# Tuning a nanobody against a Richelia adenylate kinase

The target is adenylate kinase from an unclassified Richelia.

Target sequence: MPLNQILLFGTPGSGKSTLAKTVAATTDITYISMSQLIQDEVTSLSVLGSEIKYYQDNMLSYPPLLLHPIVEKVITEYRGVSFILDSYPKNWGEVKTLQEVVGTNNFNFSHLIELHLNHEQAQERIKERISESSNKEKPARFDDKPEIVVERIRRYESEIRPLINECQSFCKESFEIDSSLTRREVYLNFLAILETN

Starting nanobody, numbered sequentially along the chain: QVKLQQSGGGLVQPGGSLRLSCAASESILRYFSAGWYRQAPGNQRELVATINTDGSTRYADSVKGRFTISRDNAKNTVYLQMNNLEPGDTAVYYCNLSSTYDDDPYLNYWGQGTQVTVSS

This is the structural model for those sequences.
């Protein structure tokens, strides 16, 4: 059975993390959040974790090489299993770090998958999420405020989407999924991509 | 588009005080951590002070006790009160607003810079 080792991107409002977690709950694919791995390192009180905590406490962007050992651990420890990597890379330095790690370890992701929305669709999806949240006990996400939403979409288009093009060089195949579809349709399209592997 | 507008710098004698201001163009400050950084000619940009959304602060050792960072979410403005200034404080000061690293995309904004010059 071929391994599905997936680098996942998504326009703000596309439901990226929710989809990834749903896939992990319904298949043998492991969900890996880079954000969670970073936090795990910090709480372990390792030397690396303490260095990361310094940047967190001072609100500094991590030097990309600081995360190299964590990224390398993902590539080496999960080499034999299917996984989705979420929340990494997020800038050019991290792309270069990932390129180096995968090159050194002779690794390629099986898929790069982007959950795609155009600008207008992303605004509508987040507007719908705000409406749903007003009918719930939990407060709206801080990044759902209109002025933040517009900026999130702009930054994704200007900063993240160019990274996707570069990342294709170390992925076997690359796909876009139209995330304006229903959650069920997006999920089924995601699984259909993996079945052609 | 979010823009940060800085003001309040200038020339001052040693021992003097200045207050730097950084106003965001959108009503967003309360959702971000904020910081002040400085860069002297030929040096790397260095942290001066930070303030989180919960109001907790951190300071570089070189400015501790002399500088105070604060935020006024209603005015959408971050401040740096600089007291007992020394020639070593001479630099261009930059304000920064940043979301957490966990955000996707990570949001990070810089002000245009404000010159502070301390000379006898």
């Amino acid at each position: 059975m071929p391994l599905n080792q997936i680098l996942l991107f998504g326009t703000p409002g596309s439901g990226k993390s929710t989809l990834a977690k749903t896939v992990a709950a319904t298949t043998d694919i492991t969900y890996i959040s880079m954000s969670q791995l970073i936090q795990d390192e910090v709480t372990s009180l390792s030397v690396l974790g303490s260095e990361i905590k310094y940047y967190q406490d001072n609100m500094l962007s991590y030097p990309p090489l600081l995360l190299h050992p964590i990224v390398e651990k993902v590539i080496t420890e999960y080499r034999g299993v299917s996984f989705i990597l979420d929340s990494y890379p997020k800038n050019w330095g991290e792309v270069k770090t990932l390129q180096e790690v995968v090159g050194t370890n002779n690794f390629n992701f099986s898929h790069l998958i982007e959950l795609h929305l155009n600008h207008e669709q992303a605004q509508e999806r987040i507007k719908e999420r705000i409406s749903e949240s007003s009918n719930k006990e939990k407060p709206a996400r801080f990044d759902d405020k209109p002025e933040i939403v517009v900026e999130r979409i702009r930054r994704y288009e200007s900063e993240i989407r160019p990274l996707i093009n570069e990342c294709q060089s170390f992925c076997k195949e690359s796909f876009e999924i139209d995330s304006s579809l229903t959650r069920r349709e997006v999920y089924l399209n995601f699984l259909a991509i993996l079945e052609t592997n | 588009q979010v823009k940060l507008q800085q003001s309040g710098g200038g020339l001052v004698q040693p021992g003097g005080s200045l207050r730097l201001s950084c106003a965001a163009s959108e009503s967003i400050l309360r959702y971000f951590s904020a910081g002040w950084y400085r860069q002297a000619p030929g040096n790397q940009r260095e942290l001066v002070a930070t303030i989180n959304t919960d109001g907790s602060t951190r300071y570089a050792d070189s400015v501790k006790g002399r500088f105070t960072i604060s935020r006024d979410n209603a005015k959408n403005t971050v401040y740096l009160q600089m007291n007992n200034l020394e020639p070593g404080d001479t630099a261009v000061y930059y304000c920064n607003l940043s979301s957490t690293y966990d955000d996707d995309p990570y949001l990070n904004y810089w002000g245009q810079g404000t010159q502070v010059t301390v000379s006898s």

All structures and binding effects described here are computed predictions, not measurements.

## 1. S33A + D102P

S33A + D102P is predicted to diminish binding. The nanobody loses a hydroxyl in CDR1 and an acid in CDR3, but neither version docks reliably, so contacts cannot explain the change. The starting sequence remains the template, the best design so far, on which each variant is built.

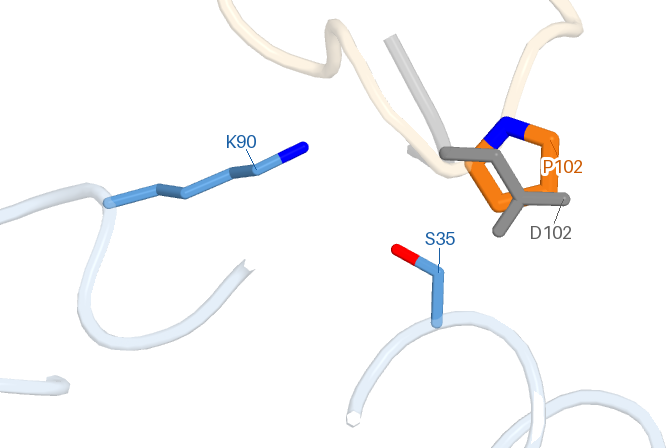
D102P near target S35 and K90, with the old side chain gray, the new one orange and target residues blue. Each close-up shows one of several predicted models, with close polar atoms joined by dashes; the text goes by what most predictions agree on, which may be fewer bonds.

## 2. Y109D

With Y109D, the modelled interaction gets weaker. A small acid replaces an aromatic ring in CDR3, the binding geometry stays uncertain, and the mutation is dropped.

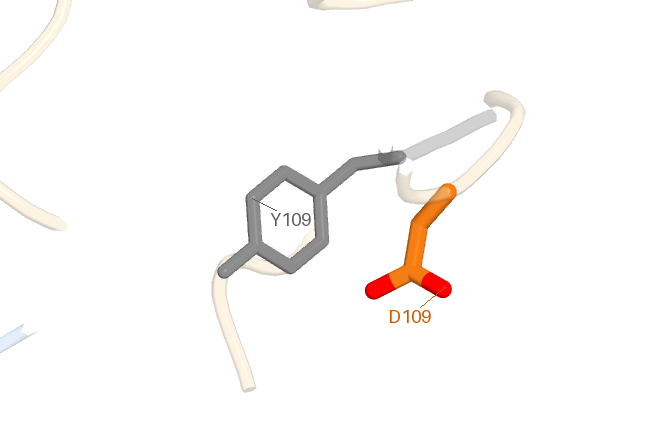
Y109D, with the old binder overlaid on the new pose and no target residue close enough to draw.

## 3. S98F

S98F is predicted to diminish binding and is not kept. Phenylalanine adds hydrophobic surface to CDR3, but no dependable pose shows what it would touch.

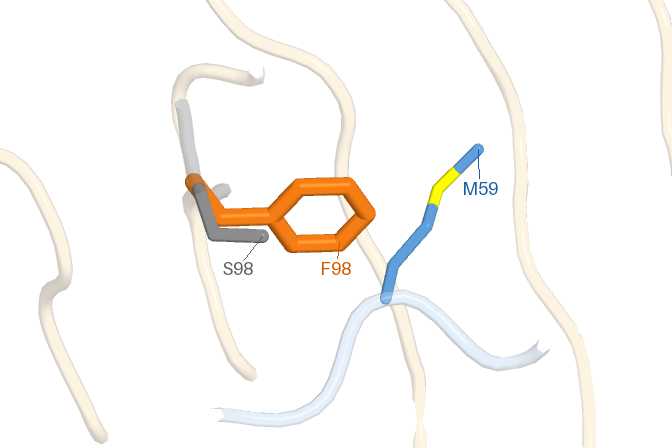
S98F beside target M59.

## 4. D102P

D102P alone also makes the modelled interaction weaker. Proline restricts the CDR3 backbone, yet the complex is still poorly defined, and the template stands.

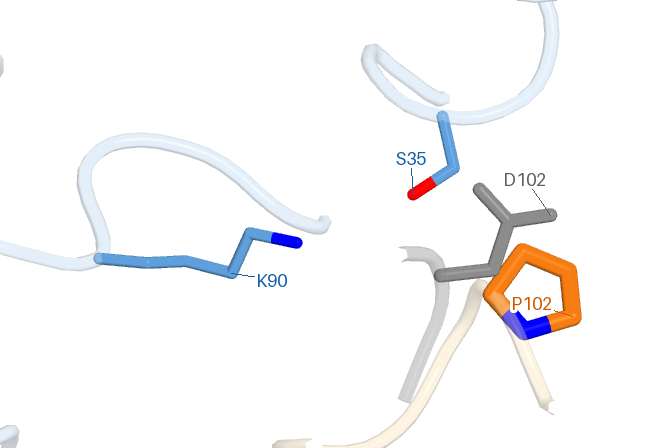
D102P beside target S35 and K90.

## 5. R58N + Y101V

R58N + Y101V is predicted to diminish binding. The pair removes a charge from CDR2 and a ring from CDR3. With placement still uncertain, the cause is unclear, and both are discarded.

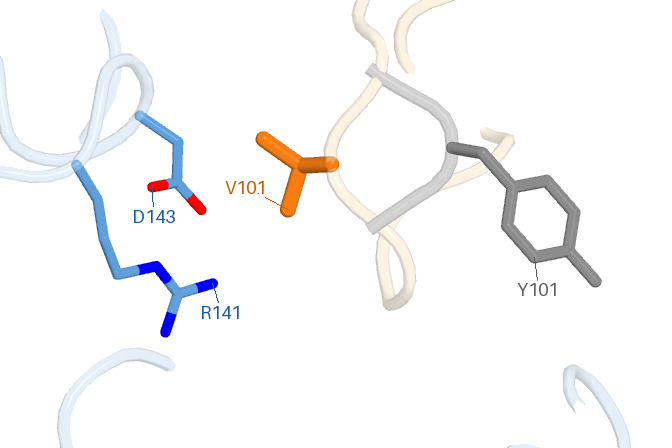
Y101V near target R141 and D143, with the old binder overlaid on the new pose.

## 6. G35P + R58Y + S99Y

Under G35P + R58Y + S99Y, the modelled interaction gets weaker. A proline in CDR1 and tyrosines in CDR2 and CDR3 yield no trustworthy complex to interpret. None is retained.

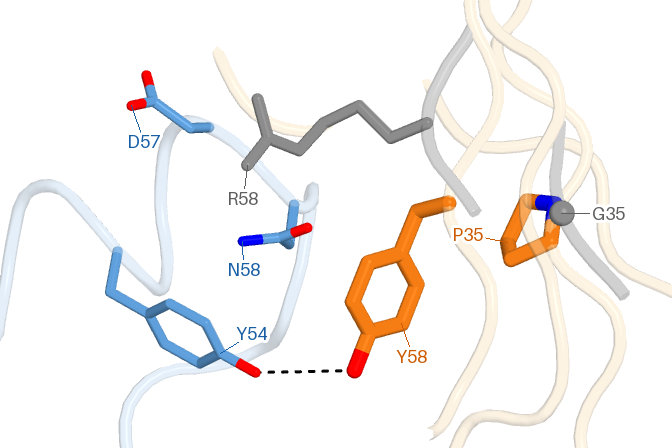
R58Y and G35P with target Y54, D57 and N58.

## 7. N52D + R58K

N52D + R58K is predicted to diminish binding. Adding an acid to CDR2 and exchanging one base for another leaves the pose unresolved, so the starting sequence stays.

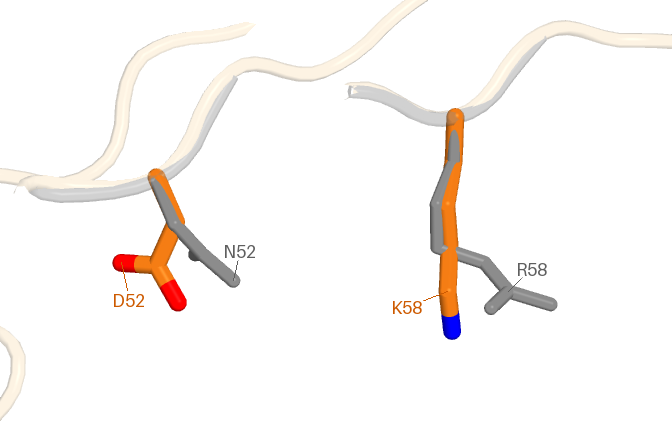
R58K and N52D, with the old binder overlaid on the new pose and no target residue within drawing range.

## 8. P105V + N108D

With P105V + N108D, the modelled interaction gets stronger, and a credible pose emerges. In CDR3, V105 nestles against the target's helical R152, R155, Y156 and I160. Binder D108 forms a salt bridge and a backbone hydrogen bond with R155.

Valine suits a patch of hydrophobic groups and long arginine stems, while aspartate complements the positive charge. Either or both could drive the gain, and the pair becomes the template.

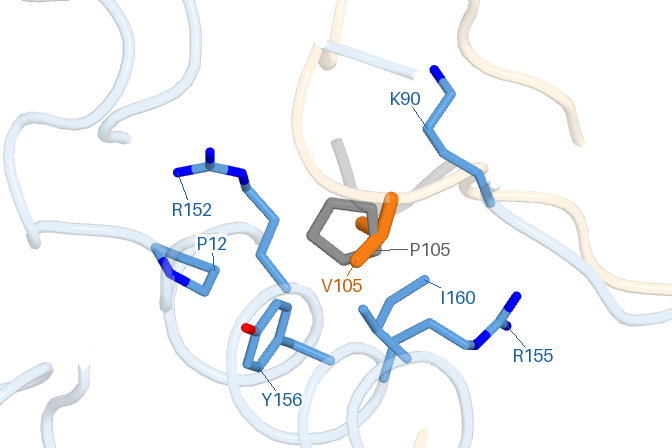
P105V among target residues including R152, R155, Y156 and I160.

## 9. T100R

T100R is predicted to boost binding. In CDR3, threonine had no consistent partner, whereas arginine hydrogen-bonds to the backbone of target loop residue L60. Its length probably lets it reach this extra anchor. Binder S99 also gains contact with target F142, and binder L107 with E151. R100 joins the template.

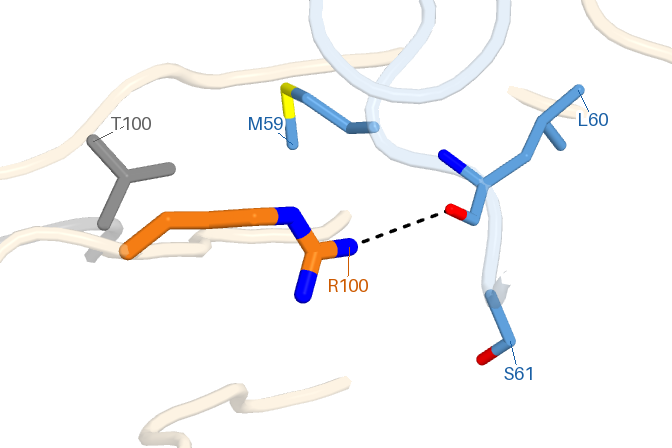
T100R beside target M59, L60 and S61.

## 10. T50V

T50V makes the modelled interaction weaker. The CDR2 threonine rests against target N58 and M59, but valine keeps only N58. The two side chains are similar in size, so the lost packing or the missing hydroxyl may be responsible. T50 stays.

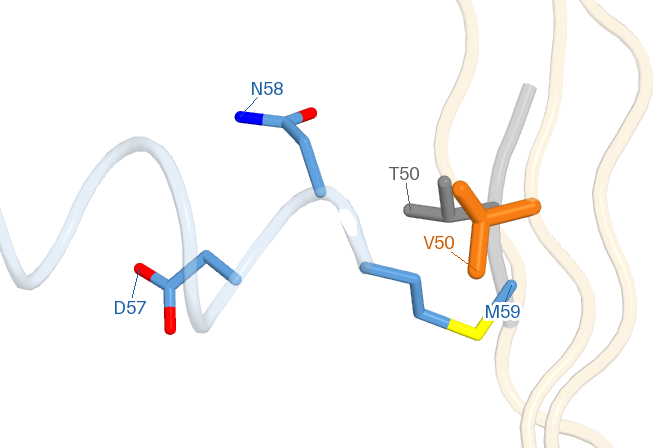
T50V beside target D57, N58 and M59.

## 11. F32W + T50V

F32W + T50V is predicted to diminish binding sharply. In the template, F32 of CDR1 lies against target F142 and I148, and T50 against N58 and M59. The variant no longer docks convincingly and is rejected. Since T50V alone costs less, tryptophan appears to add to the damage, perhaps by crowding a site that fits phenylalanine.

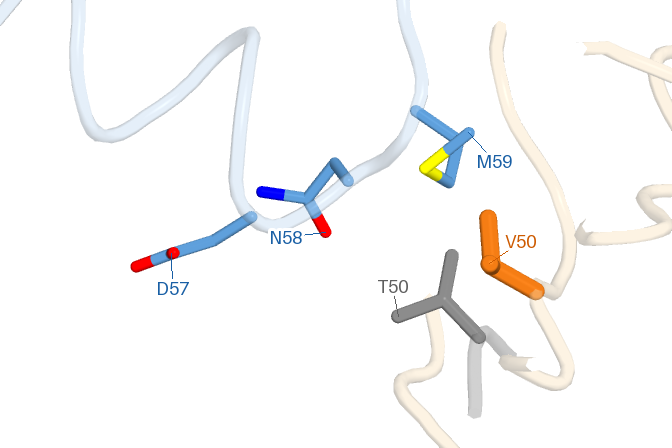
T50V with target D57, N58 and M59.

## 12. S33E + V105N + Y109R

With S33E + V105N + Y109R, the modelled interaction gets much weaker, and the pose becomes unreliable. Binder S33 had touched target M59, V105 had covered the patch around Y156 and I160, and Y109 had packed against and hydrogen-bonded to E151.

Putting charged or polar groups against the first two, largely hydrophobic sites is plausibly costly, although the three effects cannot be separated. The template is unchanged.

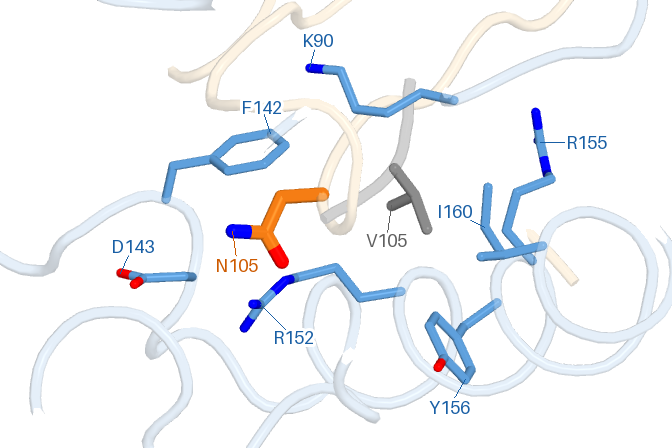
V105N near target R152, R155, Y156 and I160, with the variant overlaid on the earlier design's pose.

## 13. A34I + D103Y

A34I + D103Y is predicted to diminish binding. CDR1 position 34 only grazes target M59 with either residue. In CDR3, D103 had hydrogen-bonded to target S35 and S87. Tyrosine instead packs against M34, S35, I38 and Y62, and bonds to K90 and E94.

Despite this broader footprint and some new contacts nearby, two salt bridges disappear: binder D102 to target R152, and binder D104 to target K16. The large ring may displace the loop's acidic stretch. Neither mutation is kept.

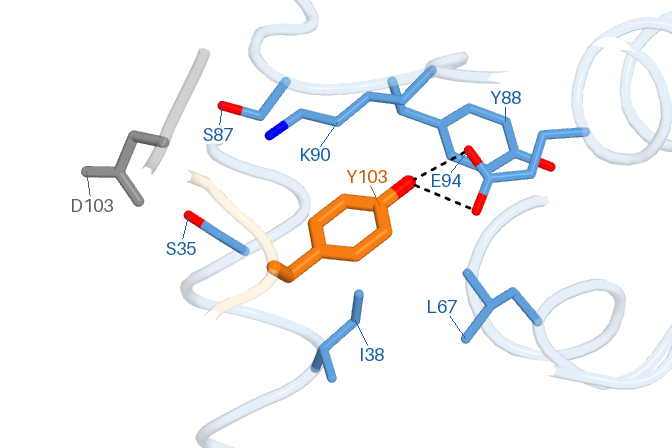
D103Y among target residues including S35, I38, S87, K90 and E94.

## 14. S98F + D102P + Y106N

With S98F + D102P + Y106N, all in CDR3, the modelled interaction gets stronger. Serine barely reached target M59, whereas F98 packs against both M59 and L60, a good hydrophobic match. P102 gives up aspartate's bonds to target K90 and R152 and leans on F142. N106 replaces tyrosine's contacts with K90, N91, E94 and R155 with a hydrogen bond to K90.

All three enter the template, with the credit undivided. S98F and D102P each scored as setbacks on the starting sequence, so their value may depend on an established pose or on accompanying mutations.

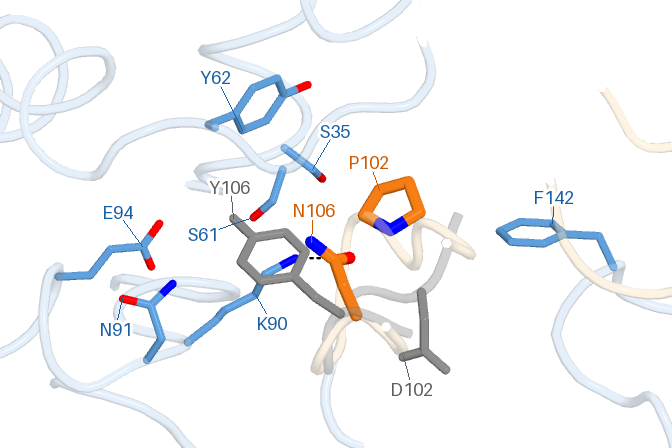
Y106N and D102P with target residues including K90, N91, E94 and F142.

## 15. Y31M + D104I

Y31M + D104I is predicted to diminish binding greatly. In CDR1, methionine keeps tyrosine's packing on target K145 and I148 and adds F142, but loses the hydrogen bond to E147. In CDR3, I104 retains a backbone bond to target K90 but merely touches R152, where aspartate made a salt bridge.

Hydrophobic contact seems a poor substitute for these polar pairings. Binder E26 also ends up near the like-charged target E147. The variant is set aside.

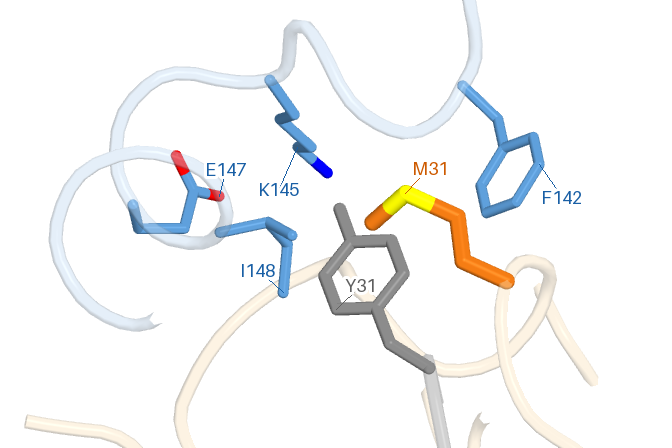
Y31M beside target F142, K145, E147 and I148.

## 16. Y101R + D104T + Y109F

Y101R + D104T + Y109F makes the modelled interaction weaker. Binder Y101 had packed against target D143 and R152. Arginine gains a salt bridge with D143 but sits close to the positive R141. T104 loses the salt bridge to target R152, and F109 touches E151 without tyrosine's hydrogen bond.

The new charge pair apparently cannot offset the repulsion and lost bonds, so the template holds. Both variants lacking D104 fare worse, though neither isolates it.

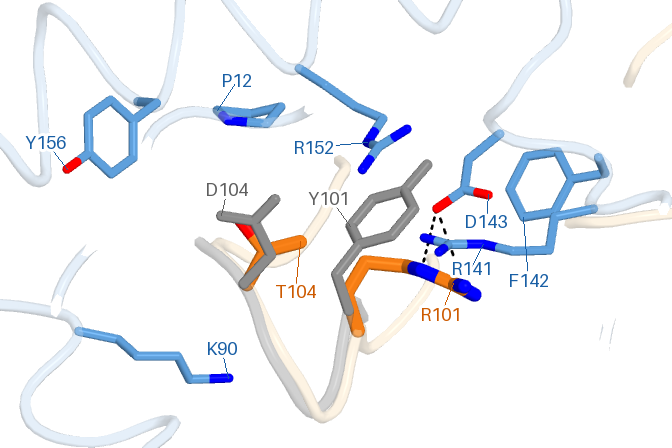
Y101R and D104T with target residues including K90, R141, D143 and R152.

## 17. R58H + S99L

R58H + S99L is predicted to boost binding. In CDR2, arginine had rested on target D57, while the more compact histidine packs against and hydrogen-bonds to target N58. In CDR3, leucine reaches target D143, where serine had no lasting contact.

Binder Y31 also regains target F142, and framework L47 meets L60, although P102 leaves F142. A closer fit on both target loops may explain the gain. Both mutations are carried forward.

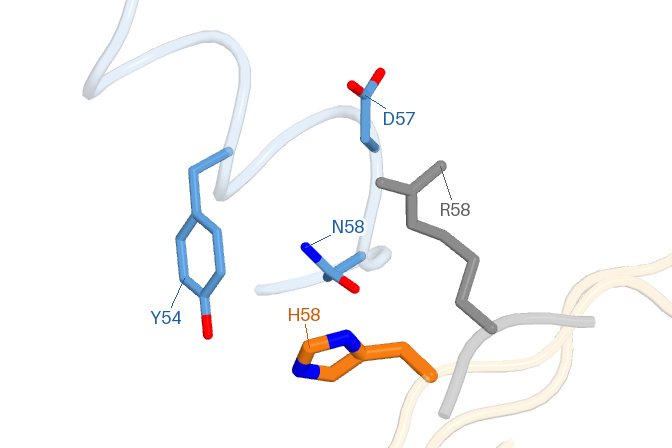
R58H beside target Y54, D57 and N58.

## 18. Y31G + R100S

With Y31G + R100S, the modelled interaction gets far weaker. Binder Y31 had spread across target F142, D143, K145 and I148, but glycine only brushes F142. Serine at 100 loses arginine's hydrogen bond to the target's L60 backbone and its packing on Y62. Shortening both side chains probably removes two separate anchors, and the template is retained.

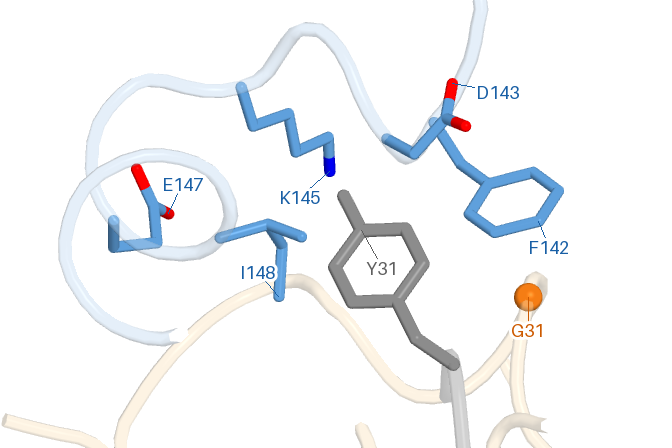
Y31G near target F142, D143, K145, E147 and I148.

## The resulting design

Variant 17 is the best overall, with a confidently modelled interface and far stronger predicted binding than the start. It carries R58H + S98F + S99L + T100R + D102P + P105V + Y106N + N108D.

Final sequence: QVKLQQSGGGLVQPGGSLRLSCAASESILRYFSAGWYRQAPGNQRELVATINTDGSTHYADSVKGRFTISRDNAKNTVYLQMNNLEPGDTAVYYCNLFLRYPDDVNLDYWGQGTQVTVSS

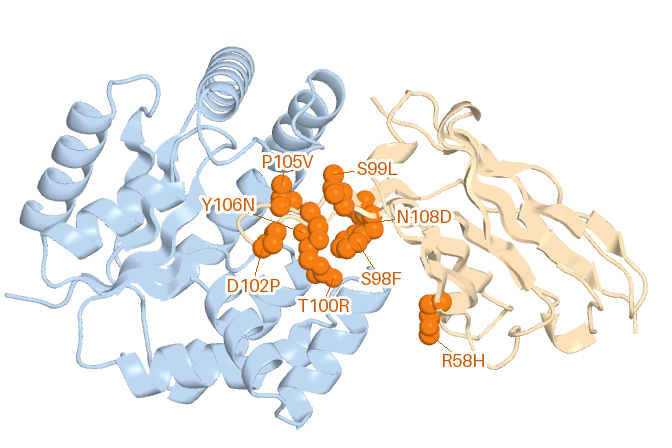
The final complex, with the target pale blue, the binder pale orange and side chains that differ from the start as orange spheres.

## What this target wants from a binder

The predictions favor an interface led by CDR3, though many preferences rest on mutations made together. Against the target's E151–I160 stretch, they favor hydrophobic V105 and L107, acids at 104 and 108 to pair with R152 and R155, and Y109 to hydrogen-bond with E151. A small acid at binder 103 suits target S35 and S87, while N106 and the CDR3 backbone engage K90.

On the target's N58–Y62 loop, the models favor a hydrophobic ring at binder 98, a long hydrogen-bond donor at 100, histidine at 58 and threonine at 50. Around target R141–I148, they favor aromatic Y31, F32 and Y101, supported by L99.

The changes to avoid, by the same predictions, are extra bulk at binder 32 or 103, truncation at 31 or 100, loss of the acid at 104, polar replacement of V105, and charges that land beside like charges on the target.